The starting design was a 71-residue minibinder that lay against the transcriptional repressor NrdR of Methylibium petroleiphilum, using its second and third helices and its tail.

Target: MRCPFCGHEDTQVAETRESDEGDVIRRRRRCPSCDKRFTTYERAELAMPAIVKKDGSRSEFDRSKIRASMMLALRKRPVSIDQVEAALGRIEEKMLATAANEVPSAKIGEMVMRELKKLDKVAYVRFASVYRSFEGVDEFSRLIKDI

Starting binder: GSIILELQIEPEAILRARKENRERNKAILEAVLEEYSGEDNEETIEILEDALEFLEDYEDVEEMFEDFDFR

Co-folded model of the target and the binder:
């Protein structure tokens, strides 16, 4: 493996560890040229389904964009970062459990709304008020009665 | 410049559509809020009032949610 500091191509593995869960291999490496040390991590690359919008355009699944939108809806709410990360993990699990190569972006929005409803009803209503296309007062009233 | 804005009519039209959608949803929330009164509905009223404030403050970050196709 190439040294990230000096570019020497043949860095040496000094130590290898497997995580407790067995899903990550951690290696400590040393460059014989510049004598610097660094750590590398190996994990399975999981192919997430592509995101398809109504106009037919495609984008890659982006966990950080989903986290940012959830964090915005949860601003000043008593919900921990660990709760948000767990909710993101459940969304990712549902994405991986699909047998499809593609998932509609509206489906992701529905997944986020379901997670927000479990986390905090204020954040749920904030998100819905911005992102749901309501046909009128009756549709929003039904949403409010179900919180 | 203004010439660039004229060549990209979509940005101005997008901003207007977002403002109109926000104003429509705000009017819907205000109408729903009128359905609730009294001490028995205090929590629901607070949630609805919070959502109205969130809509007003939200303009700057609306782009973060564009990927969800609610529009």
């Amino acid at each position: 493996m190439r040294c990230p500091f000096c570019g020497h191509e043949d860095t040496q593995v000094a130590e290898t560890r497997e995580s407790d869960e067995g899903d990550v291999i951690r290696r400590r490496r040393r460059c014989p040229s510049c004598d610097k040390r660094f750590t590398t991590y190996e994990r399975a690359e999981l192919a997430m389904p592509a995101i398809v919008k109504k106009d037919g355009s495609r984008s890659e699944f982006d966990r950080s964009k989903i986290r940012a939108s959830m964090m915005l809806a949860l601003r000043k709410r008593p919900v921990s970062i660990d709760q948000v990360e767990a909710a993101l993990g459940r969304i990712e699990e549902k994405m991986l459990a699909t047998a499809a190569n593609e998932v509609p972006s509206a489906k992701i929005g529905e997944m986020v709304m379901r997670e927000l409803k479990k986390l905090d009803k204020v954040a749920y209503v904030r998100f819905a008020s911005v992102y749901r296309s309501f046909e009128g007062v009756d549709e929003f009233s039904r949403l409010i009665k179900d919180i | 410049g203004s010439i660039i804005l004229e060549l990209q009519i979509e940005p101005e039209a997008i901003l207007r559509a977002r403002k109109e959608n926000r104003e429509r949803n705000k009017a819907i929330l205000e109408a729903v809020l009128e359905e609730y009164s009294g001490e028995d509905n205090e929590e629901t009223i607070e949630i609805l009032e919070d959502a109205l404030e969130f809509l007003e403050d939200y303009e700057d970050v609306e782009e973060m949610f564009e990927d969800f196709d609610f529009r």

Binder helix 2 placed Ile28, Leu29 and Val32 around target Phe140. Helix 3 covered target Leu72 and Val130 and made salt bridges to Lys121 and Arg126, while the tail's Phe68 and Phe70 met target Phe127 and Tyr131. All structures and effects on binding here came from computation, not experiment. Each mutant was built on, and compared with, the best design so far, called the incumbent.

## Mutant 1

The predicted effect of p.Leu29Ala/p.Glu43Ala/p.Phe68Leu on binding was about neutral. Ala29 kept target Phe140 but lost Ser129, Ala43 gave up the salt bridge to target Lys121, and Leu68 reached less of the target than Phe68 had. These contacts seemed dispensable, or were offset by gains such as binder Arg24's hydrogen bond to the target Phe134 backbone. The starting design remained the incumbent.

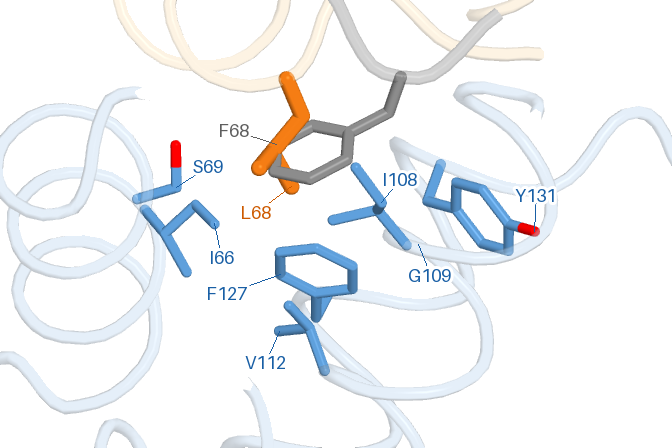
Binder p.Phe68Leu (old side chain gray, new orange) is shown with target Ile66, Ser69, Phe127 and Tyr131 (blue). These views use one predicted model apiece and draw its polar contacts as dashes; the text goes by what most predictions agree on, which may be fewer bonds.

## Mutant 2

Following p.Phe54Tyr/p.Phe68Val/p.Phe70Ile, predicted affinity increased. Tyr54 kept a ring against target Leu72, Arg126 and Val130, while neither smaller tail residue held a steady contact. The binder shifted, and its Ile28 reached target Val137. The contacts did not readily explain the gain, but all three mutations were carried forward.

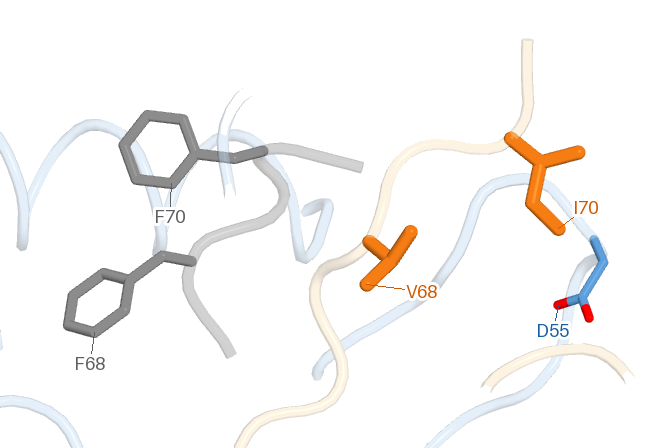
Binder p.Phe68Val/p.Phe70Ile is shown with target Asp55, the old binder overlaid on the new pose.

## Mutant 3

Modelled engagement of the target by p.Glu10Asn/p.Ile28Ser/p.Phe65Leu/p.Asp67Asn waned. Ser28 lost target Phe134 and Gly136, and Leu65 touched only target Val130 where Phe65 had reached Ser69, Ile108, Gly109 and Phe127. Lost hydrophobic bulk probably outweighed Asn67's new packing against target Lys65 and Ser69.

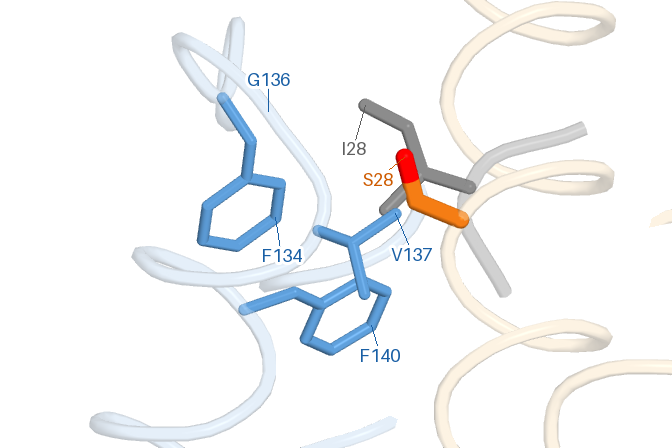
Binder p.Ile28Ser is shown with target Phe134, Gly136, Val137 and Phe140.

## Mutant 4

The computed effect of p.Val32His/p.Leu48Trp/p.Tyr54Val was a large reduction in binding. The mutant could not be placed reliably, so its contacts were unknown. Plausibly, polar histidine suited target Val137 and Phe140 poorly, tryptophan crowded Ile144, or valine was too short to replace the ring.

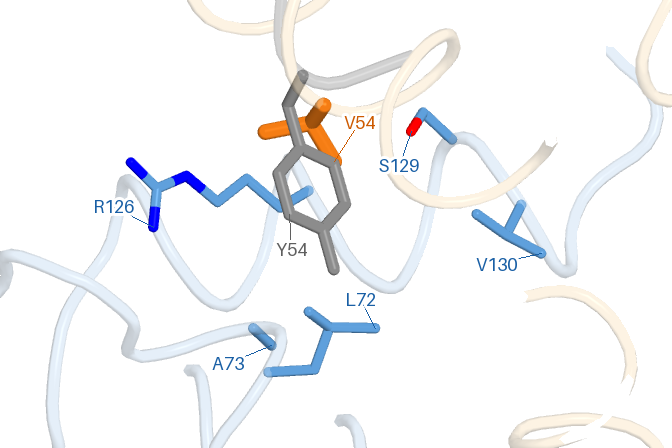
Binder p.Tyr54Val is shown with target Leu72, Arg126 and Val130.

## Mutant 5

After p.Tyr54Phe/p.Leu55Lys/p.Glu66Lys, expected affinity decreased sharply. Leu55 had rested on target Ser129 and Val130; lysine instead hydrogen-bonded to the Ser129 backbone. Bringing a charge to this hydrophobic spot was probably costly, although Phe54 also lost target Leu72.

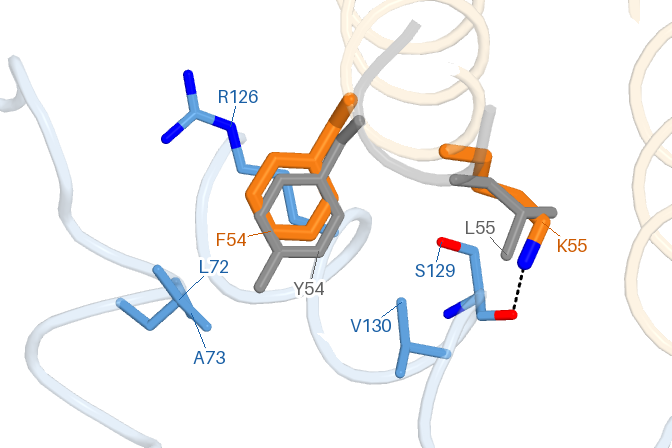
Binder p.Tyr54Phe/p.Leu55Lys is shown with target Leu72, Arg126, Ser129 and Val130.

## Mutant 6

With p.Asn21Tyr/p.Glu43Ala/p.Tyr54Phe, predicted engagement weakened. Tyr21 hydrogen-bonded to the target backbone from Val130 to Arg132, where Asn21 had reached only Arg132, and Phe54 added target Ala73. However, the binder moved, parting its Arg24 from target Ser133 and its Ile28 from target Val137. Richer local contacts did not guarantee a better interface.

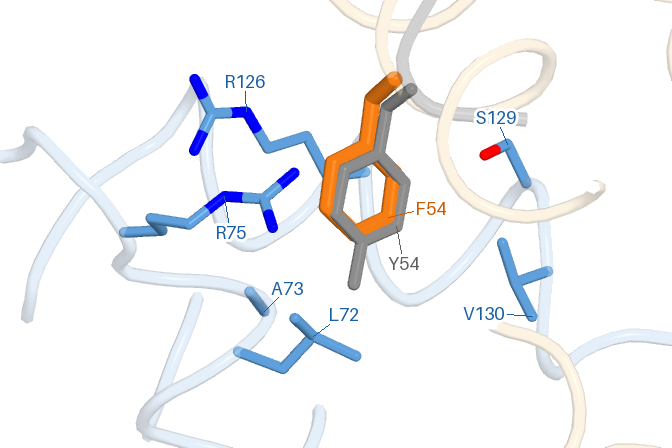
Binder p.Tyr54Phe is shown with target Leu72, Ala73, Arg126 and Val130.

## Mutant 7

The effect of p.Arg16Glu/p.Tyr54Phe/p.Ile70Phe was a reduction in modelled binding. Binder position 16 stayed off the interface, Phe54 added target Ala73, and Phe70 reached target Ile108, Gly109 and Tyr131. Binder Tyr58 lost its hydrogen bond to Tyr131, but the contacts otherwise offered little explanation.

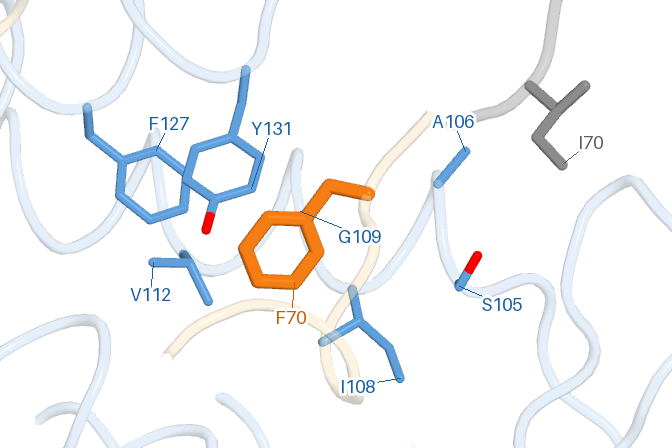
Binder p.Ile70Phe is shown with target Ile108, Gly109 and Tyr131, the old binder overlaid on the new pose.

## Mutant 8

Following p.Arg24Lys/p.Leu29Ile/p.Ala31Lys/p.Val61Leu, computed affinity rose. Lys24 kept the hydrogen bond to target Ser133 and added one to the Phe134 backbone, while Ile29 stayed on target Phe140. The longer Lys31 and Leu61 reached target Val137 and Arg75, respectively. Extra reach may have helped, though no mutation was tested alone. This mutant became the incumbent.

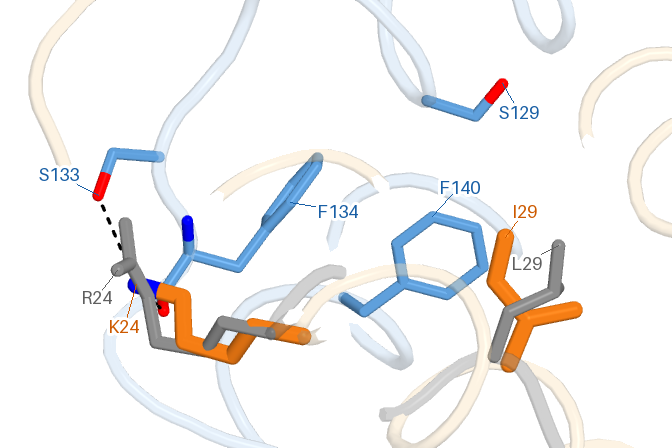
Binder p.Arg24Lys/p.Leu29Ile is shown with target Ser133, Phe134 and Phe140.

## Mutant 9

Engagement by p.Glu6Tyr/p.Lys24Ser/p.Val32Gln was predicted to wane. Tyr6 forfeited a salt bridge to target Lys53, and the short Ser24 lost the bonds to target Ser133 and Phe134. Gln32 traded packing on target Val137 for a hydrogen bond to Ser141, apparently insufficient compensation.

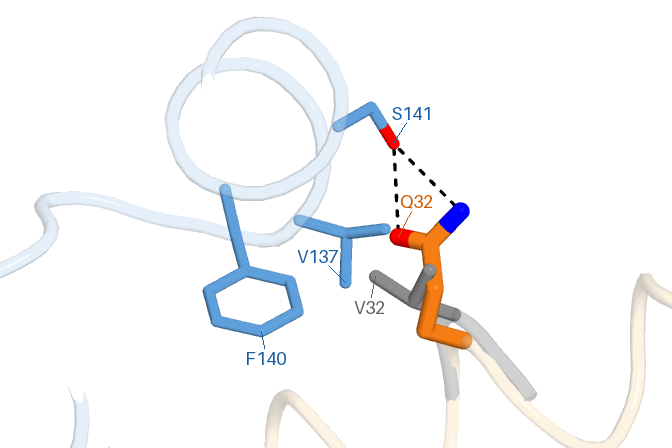
Binder p.Val32Gln is shown with target Val137, Phe140 and Ser141.

## Mutant 10

The expected effect of p.Tyr36Met/p.Tyr54Ile/p.Leu61Pro was weaker binding. Tyr54 had spanned target Leu72, Arg126 and Val130 and hydrogen-bonded to the Leu72 backbone; isoleucine retained only Arg126. Met36 made no lasting contact, and Pro61 lost target Arg75 and may have distorted helix 3.

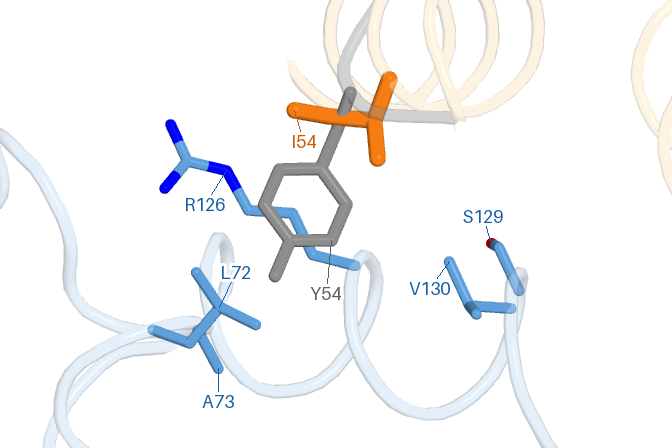
Binder p.Tyr54Ile is shown with target Leu72, Arg126 and Val130.

## Mutant 11

After p.Leu5Asn/p.Arg18Tyr/p.Lys31Arg/p.Leu55Phe, predicted affinity decreased. Asn5 gave up leucine's packing on target Gly109 and Tyr131, and Phe55 lost target Val130, merely grazing Ser129. Arg31 stayed on target Val137. In the shifted pose Tyr18 bonded to the target Arg126 and Phe127 backbone, but binder Asn21 and Lys24 lost hydrogen bonds, seemingly a poor exchange.

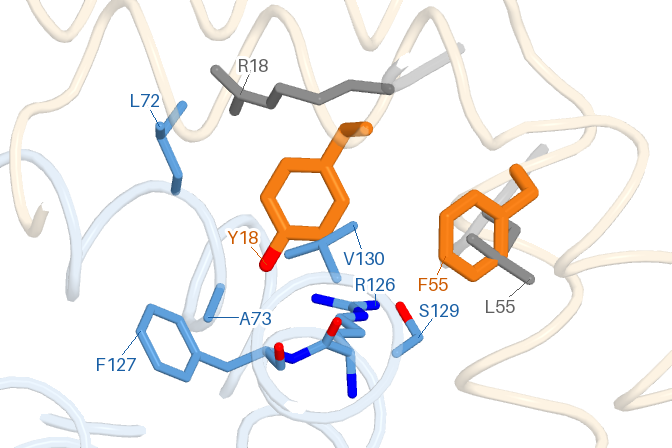
Binder p.Arg18Tyr/p.Leu55Phe is shown with target Arg126, Phe127, Ser129 and Val130, the old binder overlaid on the new pose.

## Mutant 12

Modelled engagement by p.Thr44Ile/p.Ile45Ala/p.Leu52Ile intensified. Ile44 settled against target Ile144, which threonine had only brushed, a plausible hydrophobic gain. Ala45 and Ile52 had no steady target partner but may have influenced the shift in pose, in which binder Asn21 and Asn25 gained hydrogen bonds to target Ser133 and the Phe134 backbone, respectively. This mutant became the incumbent.

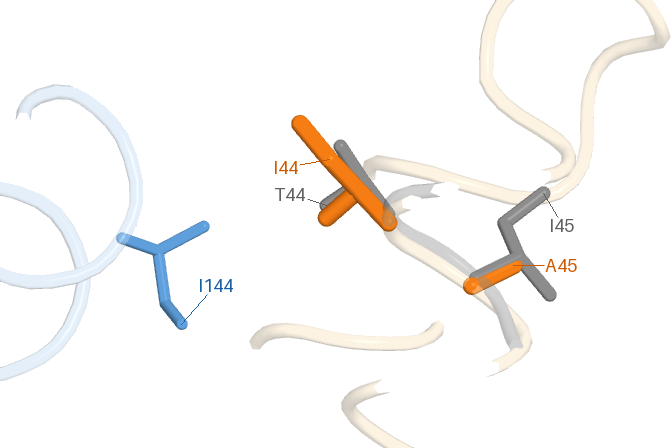
Binder p.Thr44Ile/p.Ile45Ala is shown with target Ile144.

## Mutant 13

The effect of p.Lys31Met/p.Leu55Asn/p.Phe65Asn/p.Val68Tyr on computed binding was a reduction. Met31 preserved contact with target Val137, but Asn55 left target Val130 and Asn65 only skimmed target Leu72. Tyr68 abandoned valine's place on target Ala68 and Leu72. Lost hydrophobic cover was the likely cost.

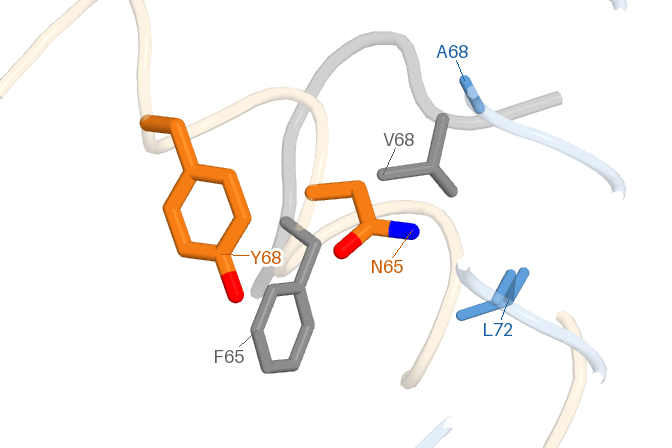
Binder p.Phe65Asn/p.Val68Tyr is shown with target Ala68 and Leu72, the old binder overlaid on the new pose.

## Mutant 14

Following p.Ser2Glu/p.Ala51Thr/p.Leu55Phe/p.Asp69Thr, predicted affinity fell steeply. Glu2 gained a salt bridge to target Lys54, and Thr51 met target Val125. Yet Phe55 again missed target Val130, suggesting that a ring fitted poorly there, and Thr69 lost aspartate's contacts with target Lys65 and Tyr131.

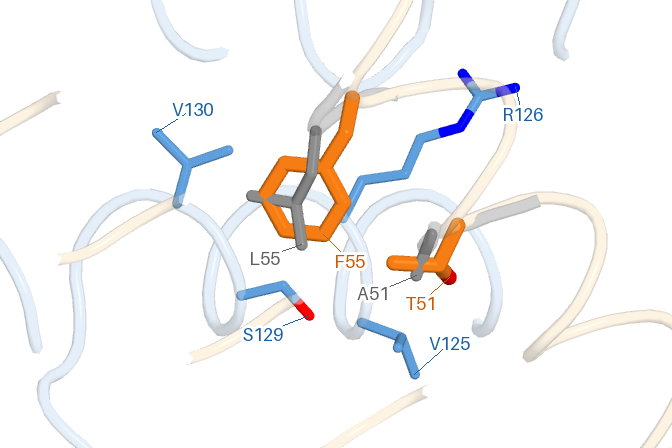
Binder p.Ala51Thr/p.Leu55Phe is shown with target Val125, Ser129 and Val130.

## Mutant 15

With p.Lys31Leu/p.Glu35Asp/p.Phe65Trp, expected engagement waned. Leu31 kept target Val137, while the shorter Asp35 lost already faint contacts. Trp65 added target Met71, but binder Leu61 came off target Leu72, so the larger ring may have disturbed its neighbour.

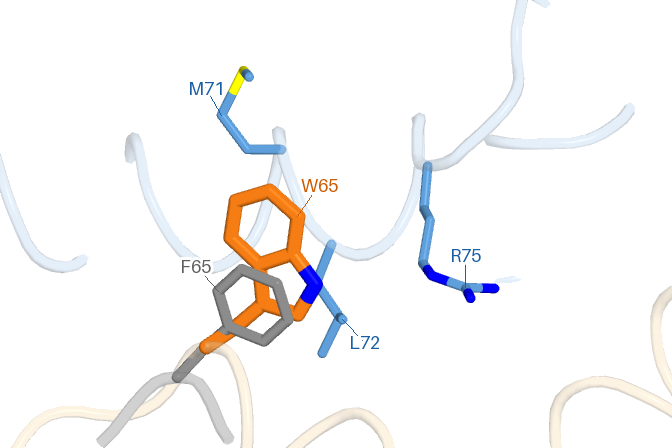
Binder p.Phe65Trp is shown with target Met71, Leu72 and Arg75.

## Mutant 16

The predicted effect of p.Asn21Asp/p.Tyr58Thr/p.Asp69Ser/p.Arg71Pro was a large loss of binding. Every mutated position disengaged. Asn21 had hydrogen-bonded to target Arg132 and Ser133, Tyr58 had covered target Val130, and Asp69 and Arg71 had leaned on target Tyr131 while making backbone hydrogen bonds. The cost could not be divided among them.

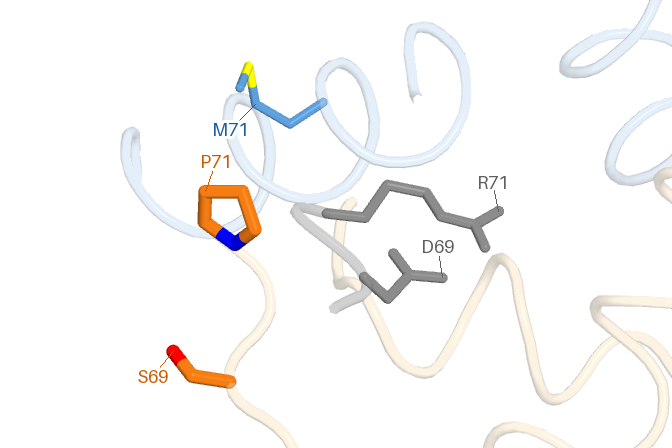
Binder p.Asp69Ser/p.Arg71Pro is shown with target Met71, the old binder overlaid on the new pose.

## Mutant 17

After p.Glu35Asp/p.Asp50Glu/p.Tyr54Val/p.Asp67Gln, modelled affinity dropped markedly. Glu50 preserved the salt bridge to target Arg126. Neutral Gln67 escaped the like charge of target Asp62 but sacrificed the salt bridge to Lys65. Val54 and binder Tyr58 both lost target Val130, and binder Leu61 lost target Leu72 and Arg75, suggesting that helix 3 had become partly unseated.

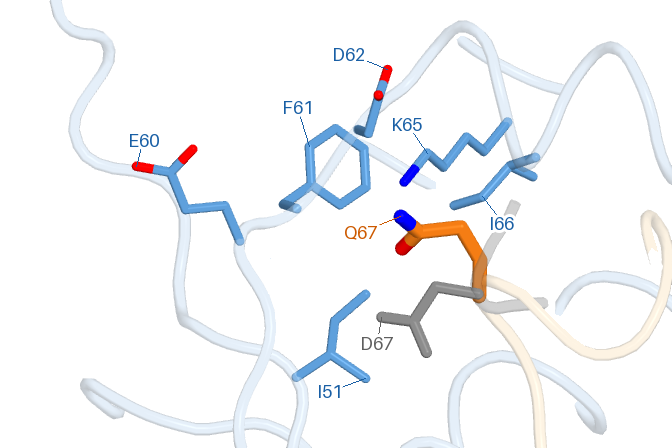
Binder p.Asp67Gln is shown with target Asp62, Lys65 and Ile66, the old binder overlaid on the new pose.

## Mutant 18

Computed engagement by p.Arg22Lys/p.Glu43Gly/p.Ile70Tyr weakened greatly. Lys22 lost a marginal contact with target Val130, and Gly43 lost the salt bridge to target Lys121. Mutant 1 had tolerated losing that bridge, although glycine could also have loosened the helix. Tyr70 left target Lys65 and Ile66 for Gly109, and the tail lost backbone hydrogen bonds, another plausible cost.

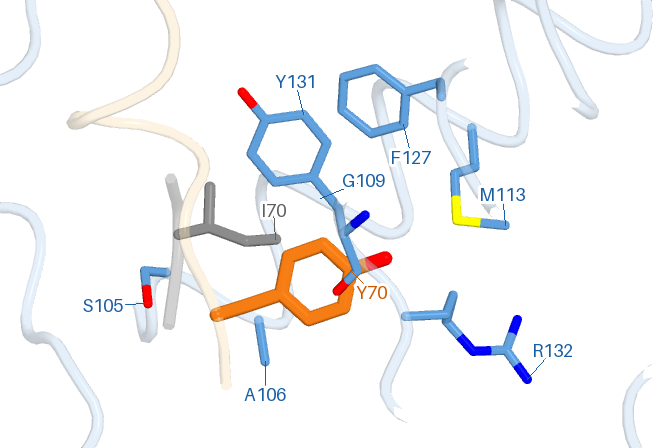
Binder p.Ile70Tyr is shown with target Gly109, Phe127 and Tyr131, the old binder overlaid on the new pose.

## What the predictions favored

The best design was mutant 12, which also carried the mutations of mutants 2 and 8 and was predicted to bind far better than the start.

Final binder: GSIILELQIEPEAILRARKENREKNKAIIEKVLEEYSGEDNEEIAEILEDAIEYLEDYEDLEEMFEDVDIR

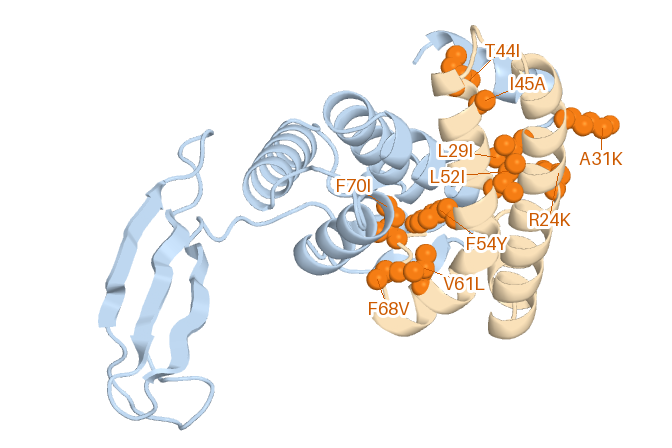
The final complex is shown with the target pale blue, the binder pale orange and side chains differing from the start as orange spheres.

Because mutations came in groups, preferences at single positions remained inferences. The predictions favored aliphatic side chains at binder positions 28, 29, 32, 44 and 48, covering target Val137, Phe140 and Ile144. Beside these, binder Asn21, Lys24 and Asn25 supplied hydrogen bonds to the target's Arg132 to Phe134 loop.

Over target Val130 and Leu72, the predictions favored binder Tyr54, Leu55, Tyr58, Leu61 and Phe65. Every mutant replacing Tyr54, Leu55 or Phe65 fared worse. Acidic binder residues at 50 and 67 complemented target Arg126 and Lys65, and the tail did best with aliphatic Val68 and Ile70 alongside Asp69 and Arg71.

The predictions disfavored polar residues at binder positions 28 and 32, loss of the tyrosine at 54, polar or aromatic residues at 55, rings at 68 and 70, and proline or glycine in helix 3.